Target, a cyclophilin-like domain-containing protein from Bacteroidota: MSQDPQKATEVILKVGEKKFKAKFNNSTTAKDVLSKLPYTVNLDQYEFDYCGIIPAPLAFDEADKHNGWTNGDICLADNYFTILYAGEEQSASHTGLIKIGEVEDKNQLSEIKNLGSNIRLTVSSSI

Starting design, an 86-residue minibinder: MSEEEKKLLKALKSYADYAFFYIERKGGDMSKVSEEDYDSLVNAKSPEEMFERLLKIYKKVGFSEEEARYVFEQIVEAAEEALKSQ

Folding the sequences together gives this model.
Amino acid sequence: MSQDPQKATEVILKVGEKKFKAKFNNSTTAKDVLSKLPYTVNLDQYEFDYCGIIPAPLAFDEADKHNGWTNGDICLADNYFTILYAGEEQSASHTGLIKIGEVEDKNQLSEIKNLGSNIRLTVSSSI
Amino acid sequence: MSEEEKKLLKALKSYADYAFFYIERKGGDMSKVSEEDYDSLVNAKSPEEMFERLLKIYKKVGFSEEEARYVFEQIVEAAEEALKSQ
């Protein structure tokens, strides 16, 4: 993951009328999603995340795959887009994740968890 | 079956793995799932037959018809979006 904040791109996560700020990194996958804004994906709710099938393959670099997450991470996992709002302390055994961004304000993760059982997420530019 | 339905059916089958991912992520009993279940989905001869087979698998693992319909709808939506991008 990039350590340079100037390479992060701010985006808006939209779910119905609710909006949350996020930052996308400079990974191959993040750049691919950014090239397709507004990007829409349906996400199922699970214990630790909202996760849903991507409708078309996203570009990725195998070298970007890692294990585990920090709560707030936005990742590509295989063919699934995921927003991970919980479970970081149990996450080390989960493999093959590519971090593409993170929710900017971690105090919003409880609100994100309560968005609903199944959500339609649109990722849009911050402007 | 029309050429358009044949293209849709092929696309639906490419998302069949999601049906089993959903069972596992929701804590379903994967010991009741076999290679034959996967084969039954990808060998369906129409979208309607694919849904009927999905429903049979889902009831076997204890899921409702509503869940099976939800999952199939997600597969349909993903397949339709993939065809638009071609």

The site lies mostly on the target's strands, which present polar T40, N42 and N118, acidic D44 and D49, and the more hydrophobic Y46, C51, I53 and Y80. An adjoining target loop adds I54, P55 and A56. The binder meets this surface with helix 1 (including positions 14 to 26) and helix 4 (including 67 to 85).

Structures and binding effects here are computed, so treat them as plausible guesses rather than measurements. Each round makes replacements in the current lead, the best binder so far, and is compared with it.

## Round 1

What does F21H/R25M/Y70K/S85N do? F21 rests on target C51 and Y80, R25 lies against target Y46 and pairs with D49, Y70 hydrogen-bonds to target D44 and N118, and S85 grazes target A56.

Prediction: The set is very damaging, leaving no reliable binding pose. Three interface side chains change at once, so none can be blamed alone.

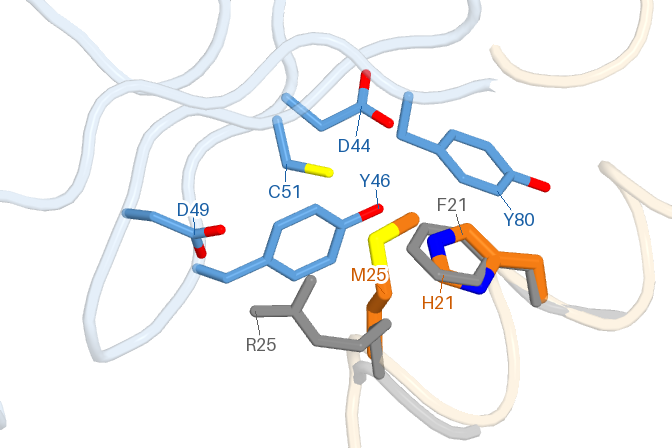
F21H/R25M overlaid on the lead's pose near target D44, Y46, D49, C51 and Y80, with old side chains gray, new ones orange and target residues blue. Dashes in these pictures mark polar contacts in a single prediction; the text goes by what most predictions agree on, which may be fewer bonds.

## Round 2

How does F21T fare, given that the phenyl ring covers target C51 and Y80?

Prediction: It binds far worse. T21 touches and hydrogen-bonds to target Y80, and binder A78 settles against target I53, but position 21 loses target C51. A small polar group probably cannot match the ring's hydrophobic coverage.

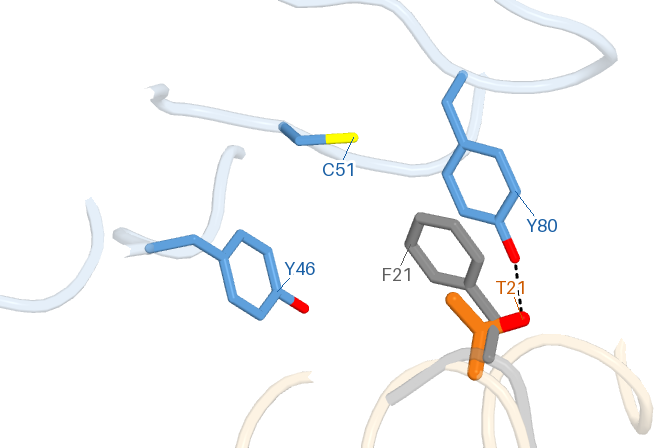
F21T beside target Y46, C51 and Y80.

## Round 3

What follows from M30P/E67D/Y70E/K84A? Only Y70 has steady partners, target D44 and N118, and M30 sits in a binder loop.

Prediction: Binding is expected to be much worse, with no dependable pose. Glutamate may be repelled by target D44, though the other replacements could contribute.

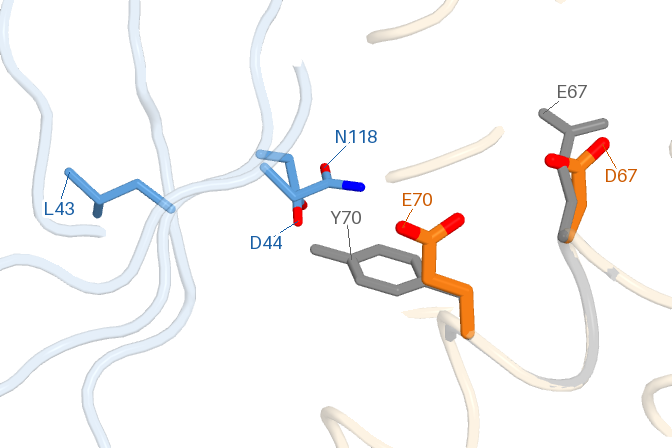
Y70E/E67D overlaid on the lead's pose near target L43, D44 and N118.

## Round 4

Y22 contacts target D44, while K26 touches target Y46 and hydrogen-bonds to the backbone of target Q45. A82 brushes target P55, and A79 has no regular partner. What happens with Y22R/K26A/A79I/A82K?

Prediction: This is highly damaging, and the binder's placement becomes uncertain. Losing the K26 contacts or crowding helix 4 could be responsible.

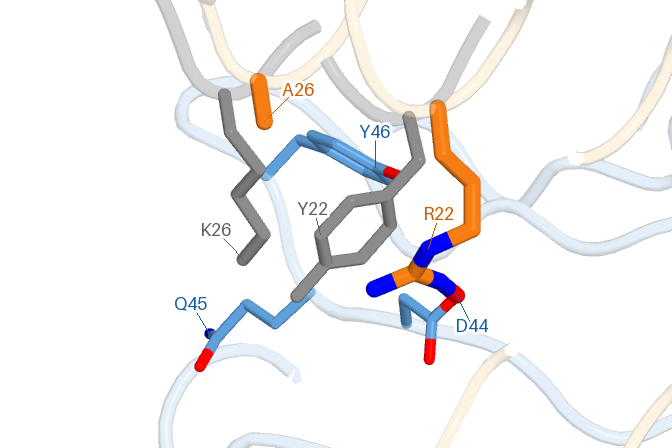
Y22R/K26A beside target D44, Q45 and Y46.

## Round 5

What is the effect of R25K/Y70F? R25 forms a salt bridge with target D49, and Y70 hydrogen-bonds to target D44 and N118.

Prediction: The pair binds far worse and yields no trustworthy pose. Charge and aromatic character are preserved, which suggests that arginine's longer, forked side chain, a hydrogen-bonding group at 70, or both matter.

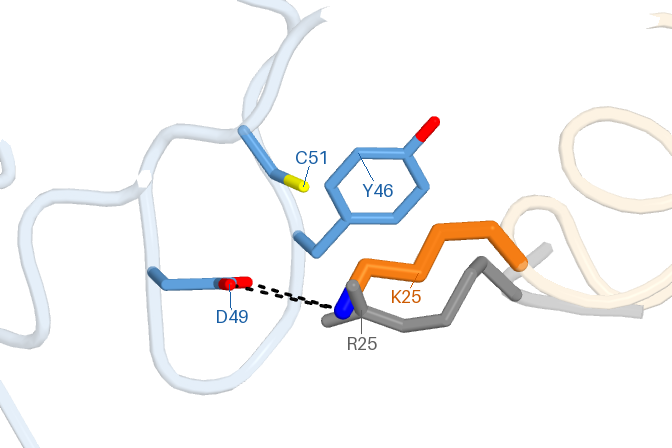
R25K beside target Y46, D49 and C51.

## Round 6

How does F21R/Y70E/Q74A/A78S compare? F21 covers target C51 and Y80, Y70 engages target D44 and N118, Q74 hydrogen-bonds to target N42, and A78 skims target I53 and P55.

Prediction: It is severely damaging, with no clear docking position. New charges against a hydrophobic patch and beside an acid are both plausible causes.

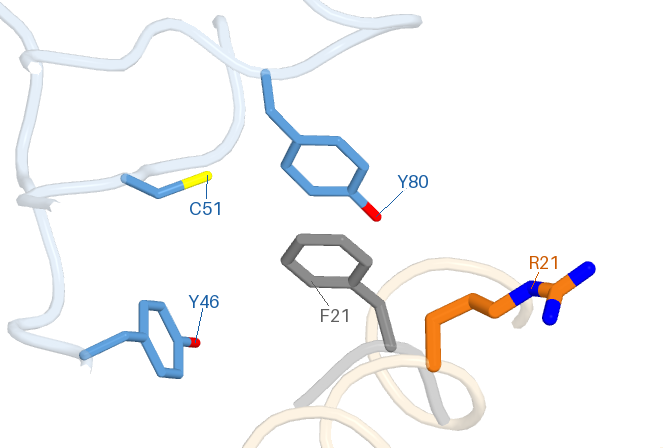
F21R overlaid on the lead's pose near target Y46, C51 and Y80.

## Round 7

What does R25A do alone, where arginine spans target Y46 and D49?

Prediction: It binds much worse, and no reliable pose remains. This isolates R25 as important, presumably because it supplies both packing against the ring and a charge for the acid.

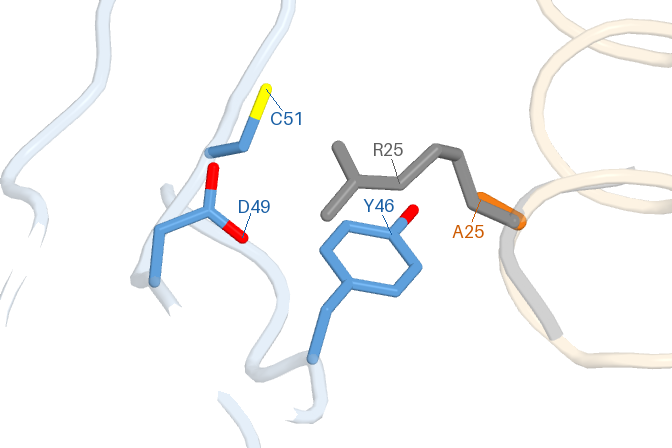
R25A overlaid on the lead's pose near target Y46, D49 and C51.

## Round 8

The current lead is still the starting design, whose Y70 touches and hydrogen-bonds to target D44 and N118. How does Y70H fare?

Prediction: It is advantageous and becomes the current lead. H70 touches both residues but hydrogen-bonds only to target D44. Binder Y18 gains a hydrogen bond to target Y46, Y22 leans on that same ring, and A78 meets target I53, while Q74 loses its bond to target N42. The smaller ring may let both helices seat better.

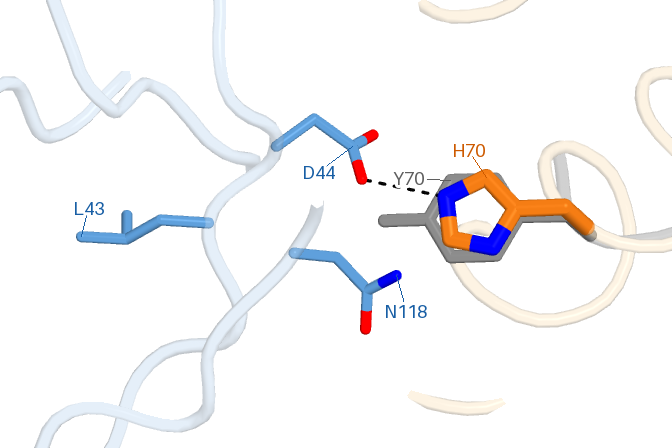
Y70H beside target L43, D44 and N118.

## Round 9

What comes of Y22R alone, now that Y22 rests against target Y46?

Prediction: It is tolerated, with essentially no change, and is not carried forward. R22 keeps the contact, hydrogen-bonds to target Y46 and forms a salt bridge with target D44, while Q74 bonds to target N118. Losses may offset these gains: F21 leaves target Y46, and K26 releases the backbone of target Q45.

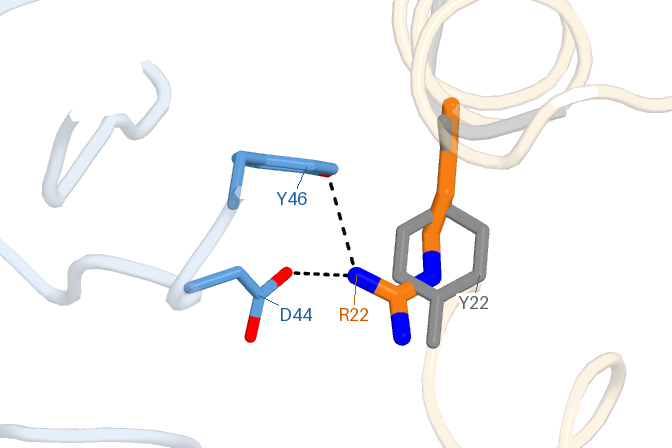
Y22R beside target D44 and Y46.

## Round 10

What does H70K/Q74K/I75L/E77Y do? H70 hydrogen-bonds to target D44 and E77 to target N42, while Q74 and I75 make only light contacts, including target I53.

Prediction: Binding is modelled as far worse, without a settled pose. Lysine at 70 also appears in round 1 and may fit less well than a ring, but it is never tested alone.

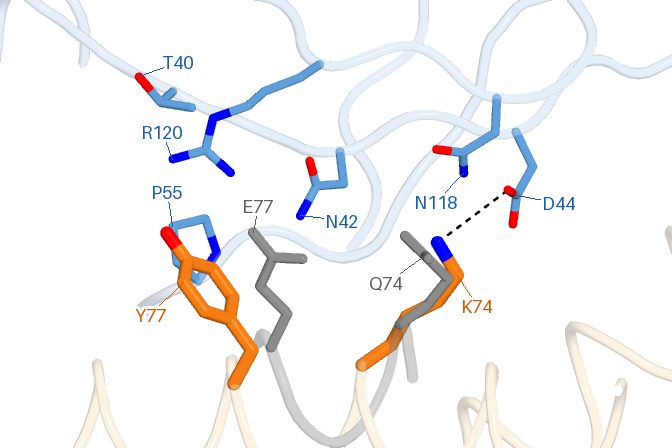
Q74K/E77Y near target N42, D44, N118 and R120.

## Round 11

E81 lies against target P55, which A82 only grazes. What is the effect of E81Q/A82L?

Prediction: The pair binds better and joins H70 in the current lead. Q81 stays on target P55, and L82 covers target P55 and A56. Added hydrophobic contact with the loop is a likely reason, although removing the charge at 81 may also help.

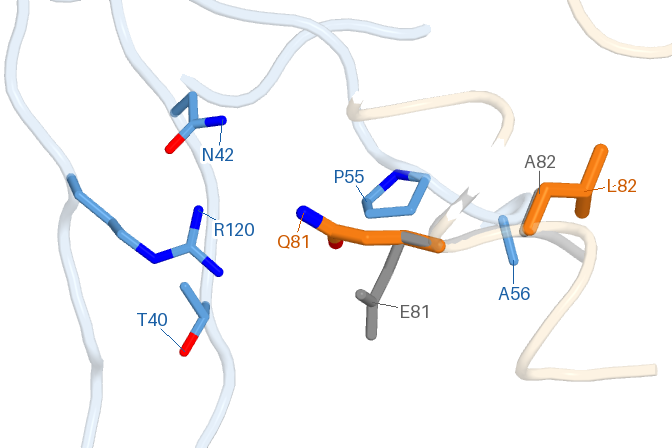
E81Q/A82L near target T40, N42, P55 and A56.

## Round 12

How does S14L/Y15F/Y22R/E77K fare? S14 has no steady partner, Y15 contacts target I53 and P55 and hydrogen-bonds to the latter's backbone, and Y22 touches target Y46. E77 bonds to target N42 and pairs with target R120.

Prediction: The set is advantageous, and all four enter the current lead. F15 keeps the packing without the hydrogen bond, R22 again engages target D44 and Y46, and Q81 gains a bond to target N42. L14 still lacks a partner, K77 merely brushes target N42, and F21 and K26 lose the same contacts as in round 9. The contacts do not clearly explain the gain.

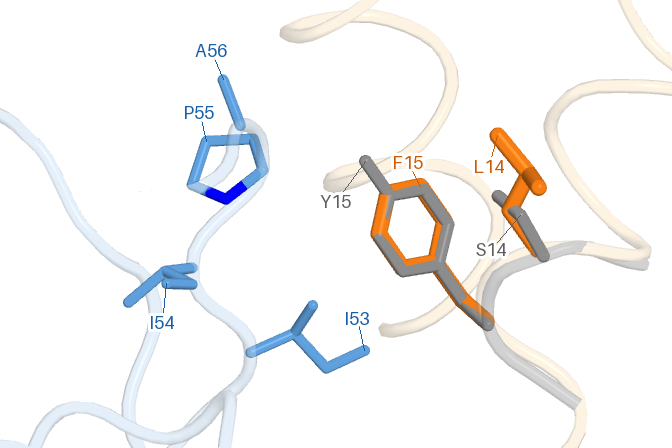
Y15F/S14L near target I53, I54, P55 and A56.

## Round 13

What happens with Y18R/F21H/K26Q/I75M? Y18 hydrogen-bonds to target D44 and Y46 and rests on target I53 and Y80. F21 covers target C51 and Y80, K26 touches target Y46, and I75 skims target I53.

Prediction: It binds far worse and cannot be placed reliably. Replacing Y18 and F21 together probably disrupts the hydrophobic centre of the interface.

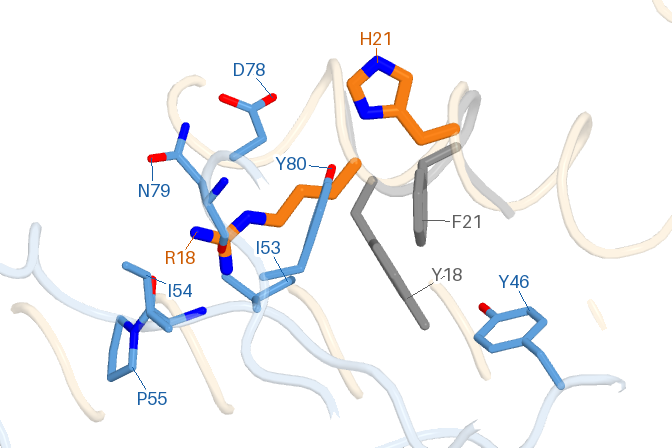
Y18R/F21H overlaid on the lead's pose near target Y46, I53 and Y80.

## Round 14

Y18, H70 and Q74 all contact target D44, and L82 covers target P55 and A56. What does Y18I/H70E/Q74A/L82R do?

Prediction: It is very damaging, leaving the pose unresolved. Target D44 would lose hydrogen-bond donors and face another acid, which may account for part of this.

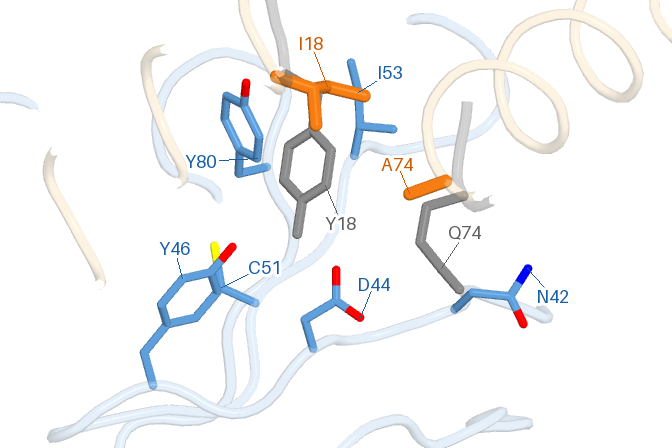
Y18I/Q74A near target N42, D44, Y46, I53 and Y80.

## Round 15

How does F15Y/Y18I/G28K/L82R compare? F15 touches target I53 and P55, Y18 bonds to target D44 and Y46, and L82 lies on the target loop. G28, in a binder loop, has no lasting contact.

Prediction: Much worse binding is expected, with no convincing pose. Earlier leads carry Y15, so suspicion falls more on Y18I and L82R, shared with round 14, though G28K is not excluded.

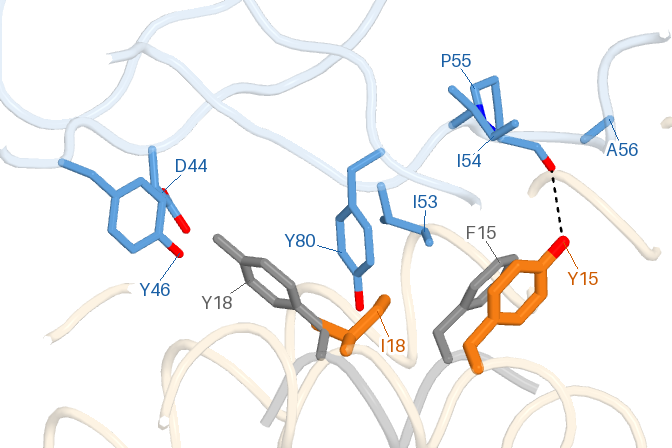
Y18I/F15Y near target D44, Y46, I53, P55 and Y80.

## Round 16

What follows from F21Y/R25G/K26R/L82V? F21 meets target C51 and Y80, R25 pairs with target D49, K26 touches target Y46, and L82 meets target P55 and A56.

Prediction: The set is strongly damaging, and its pose is uncertain. Given round 7, losing R25 could suffice, and glycine may also loosen helix 1.

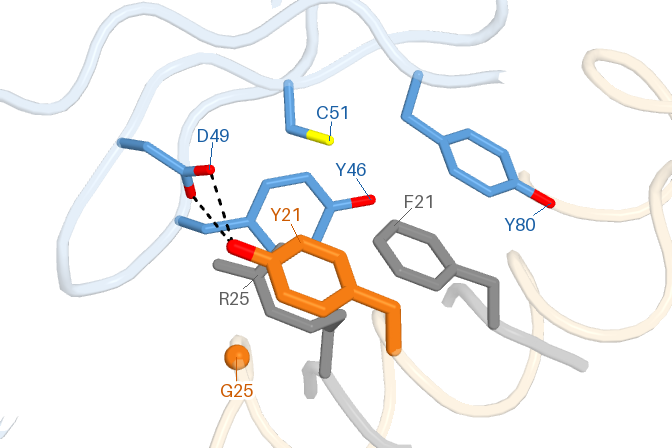
F21Y/R25G beside target Y46, D49, C51 and Y80.

## Round 17

F21 covers target C51 and Y80, R25 spans target Y46 and D49, K77 brushes target N42, and A78 sits against target I53. What does F21T/R25I/K77T/A78L do?

Prediction: It binds far worse, with no dependable pose. F21T and removal of R25 are each damaging alone in earlier predictions, so both probably contribute.

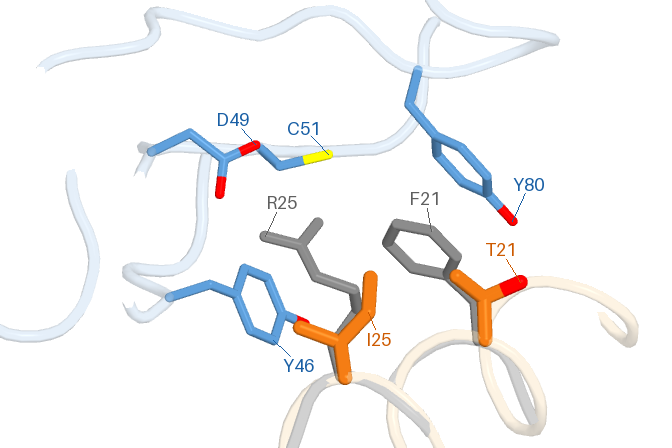
R25I/F21T overlaid on the lead's pose near target Y46, D49, C51 and Y80.

## The overall best

The round 12 design, S14L/Y15F/Y22R/Y70H/E77K/E81Q/A82L, is predicted to bind far better than the start, with a confidently modelled interface.

Final sequence: MSEEEKKLLKALKLFADYAFFRIERKGGDMSKVSEEDYDSLVNAKSPEEMFERLLKIYKKVGFSEEEARHVFEQIVKAAEQLLKSQ

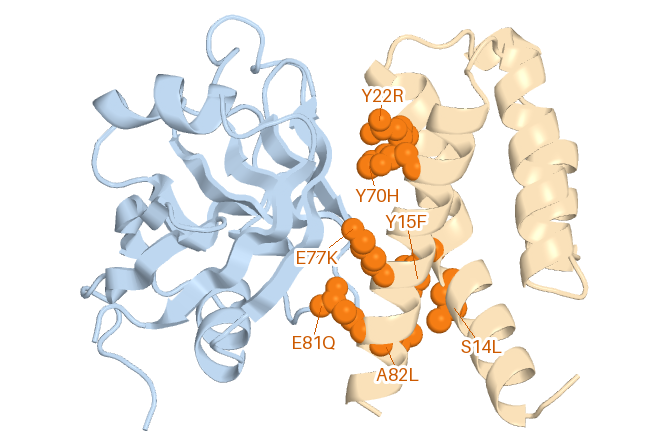
The final complex, with the target pale blue, the binder pale orange and side chains that differ from the start as orange spheres.

## What this target wants

On helix 1, the predictions favor phenylalanine at 21 over target C51 and Y80, and arginine at 25 across target Y46 and D49. Single replacements support both. They also appear to favor tyrosine at 18, which combines packing with hydrogen bonds to target D44 and Y46, although it is only changed alongside other positions. Position 15 accepts phenylalanine or tyrosine against target I53 and P55, and position 22 accepts tyrosine or arginine.

On helix 4, the predictions favor histidine at 70, a compact hydrogen-bonding ring beside target D44. Glutamine at 81 and leucine at 82 are favored as a pair against the target loop at P55 and A56.

The clearest things to avoid are a small polar residue at 21 and loss of the arginine at 25. With less certainty, because the evidence comes from combined replacements, the predictions also disfavor glutamate or lysine at 70, a non-aromatic residue at 18, and a positive charge at 82.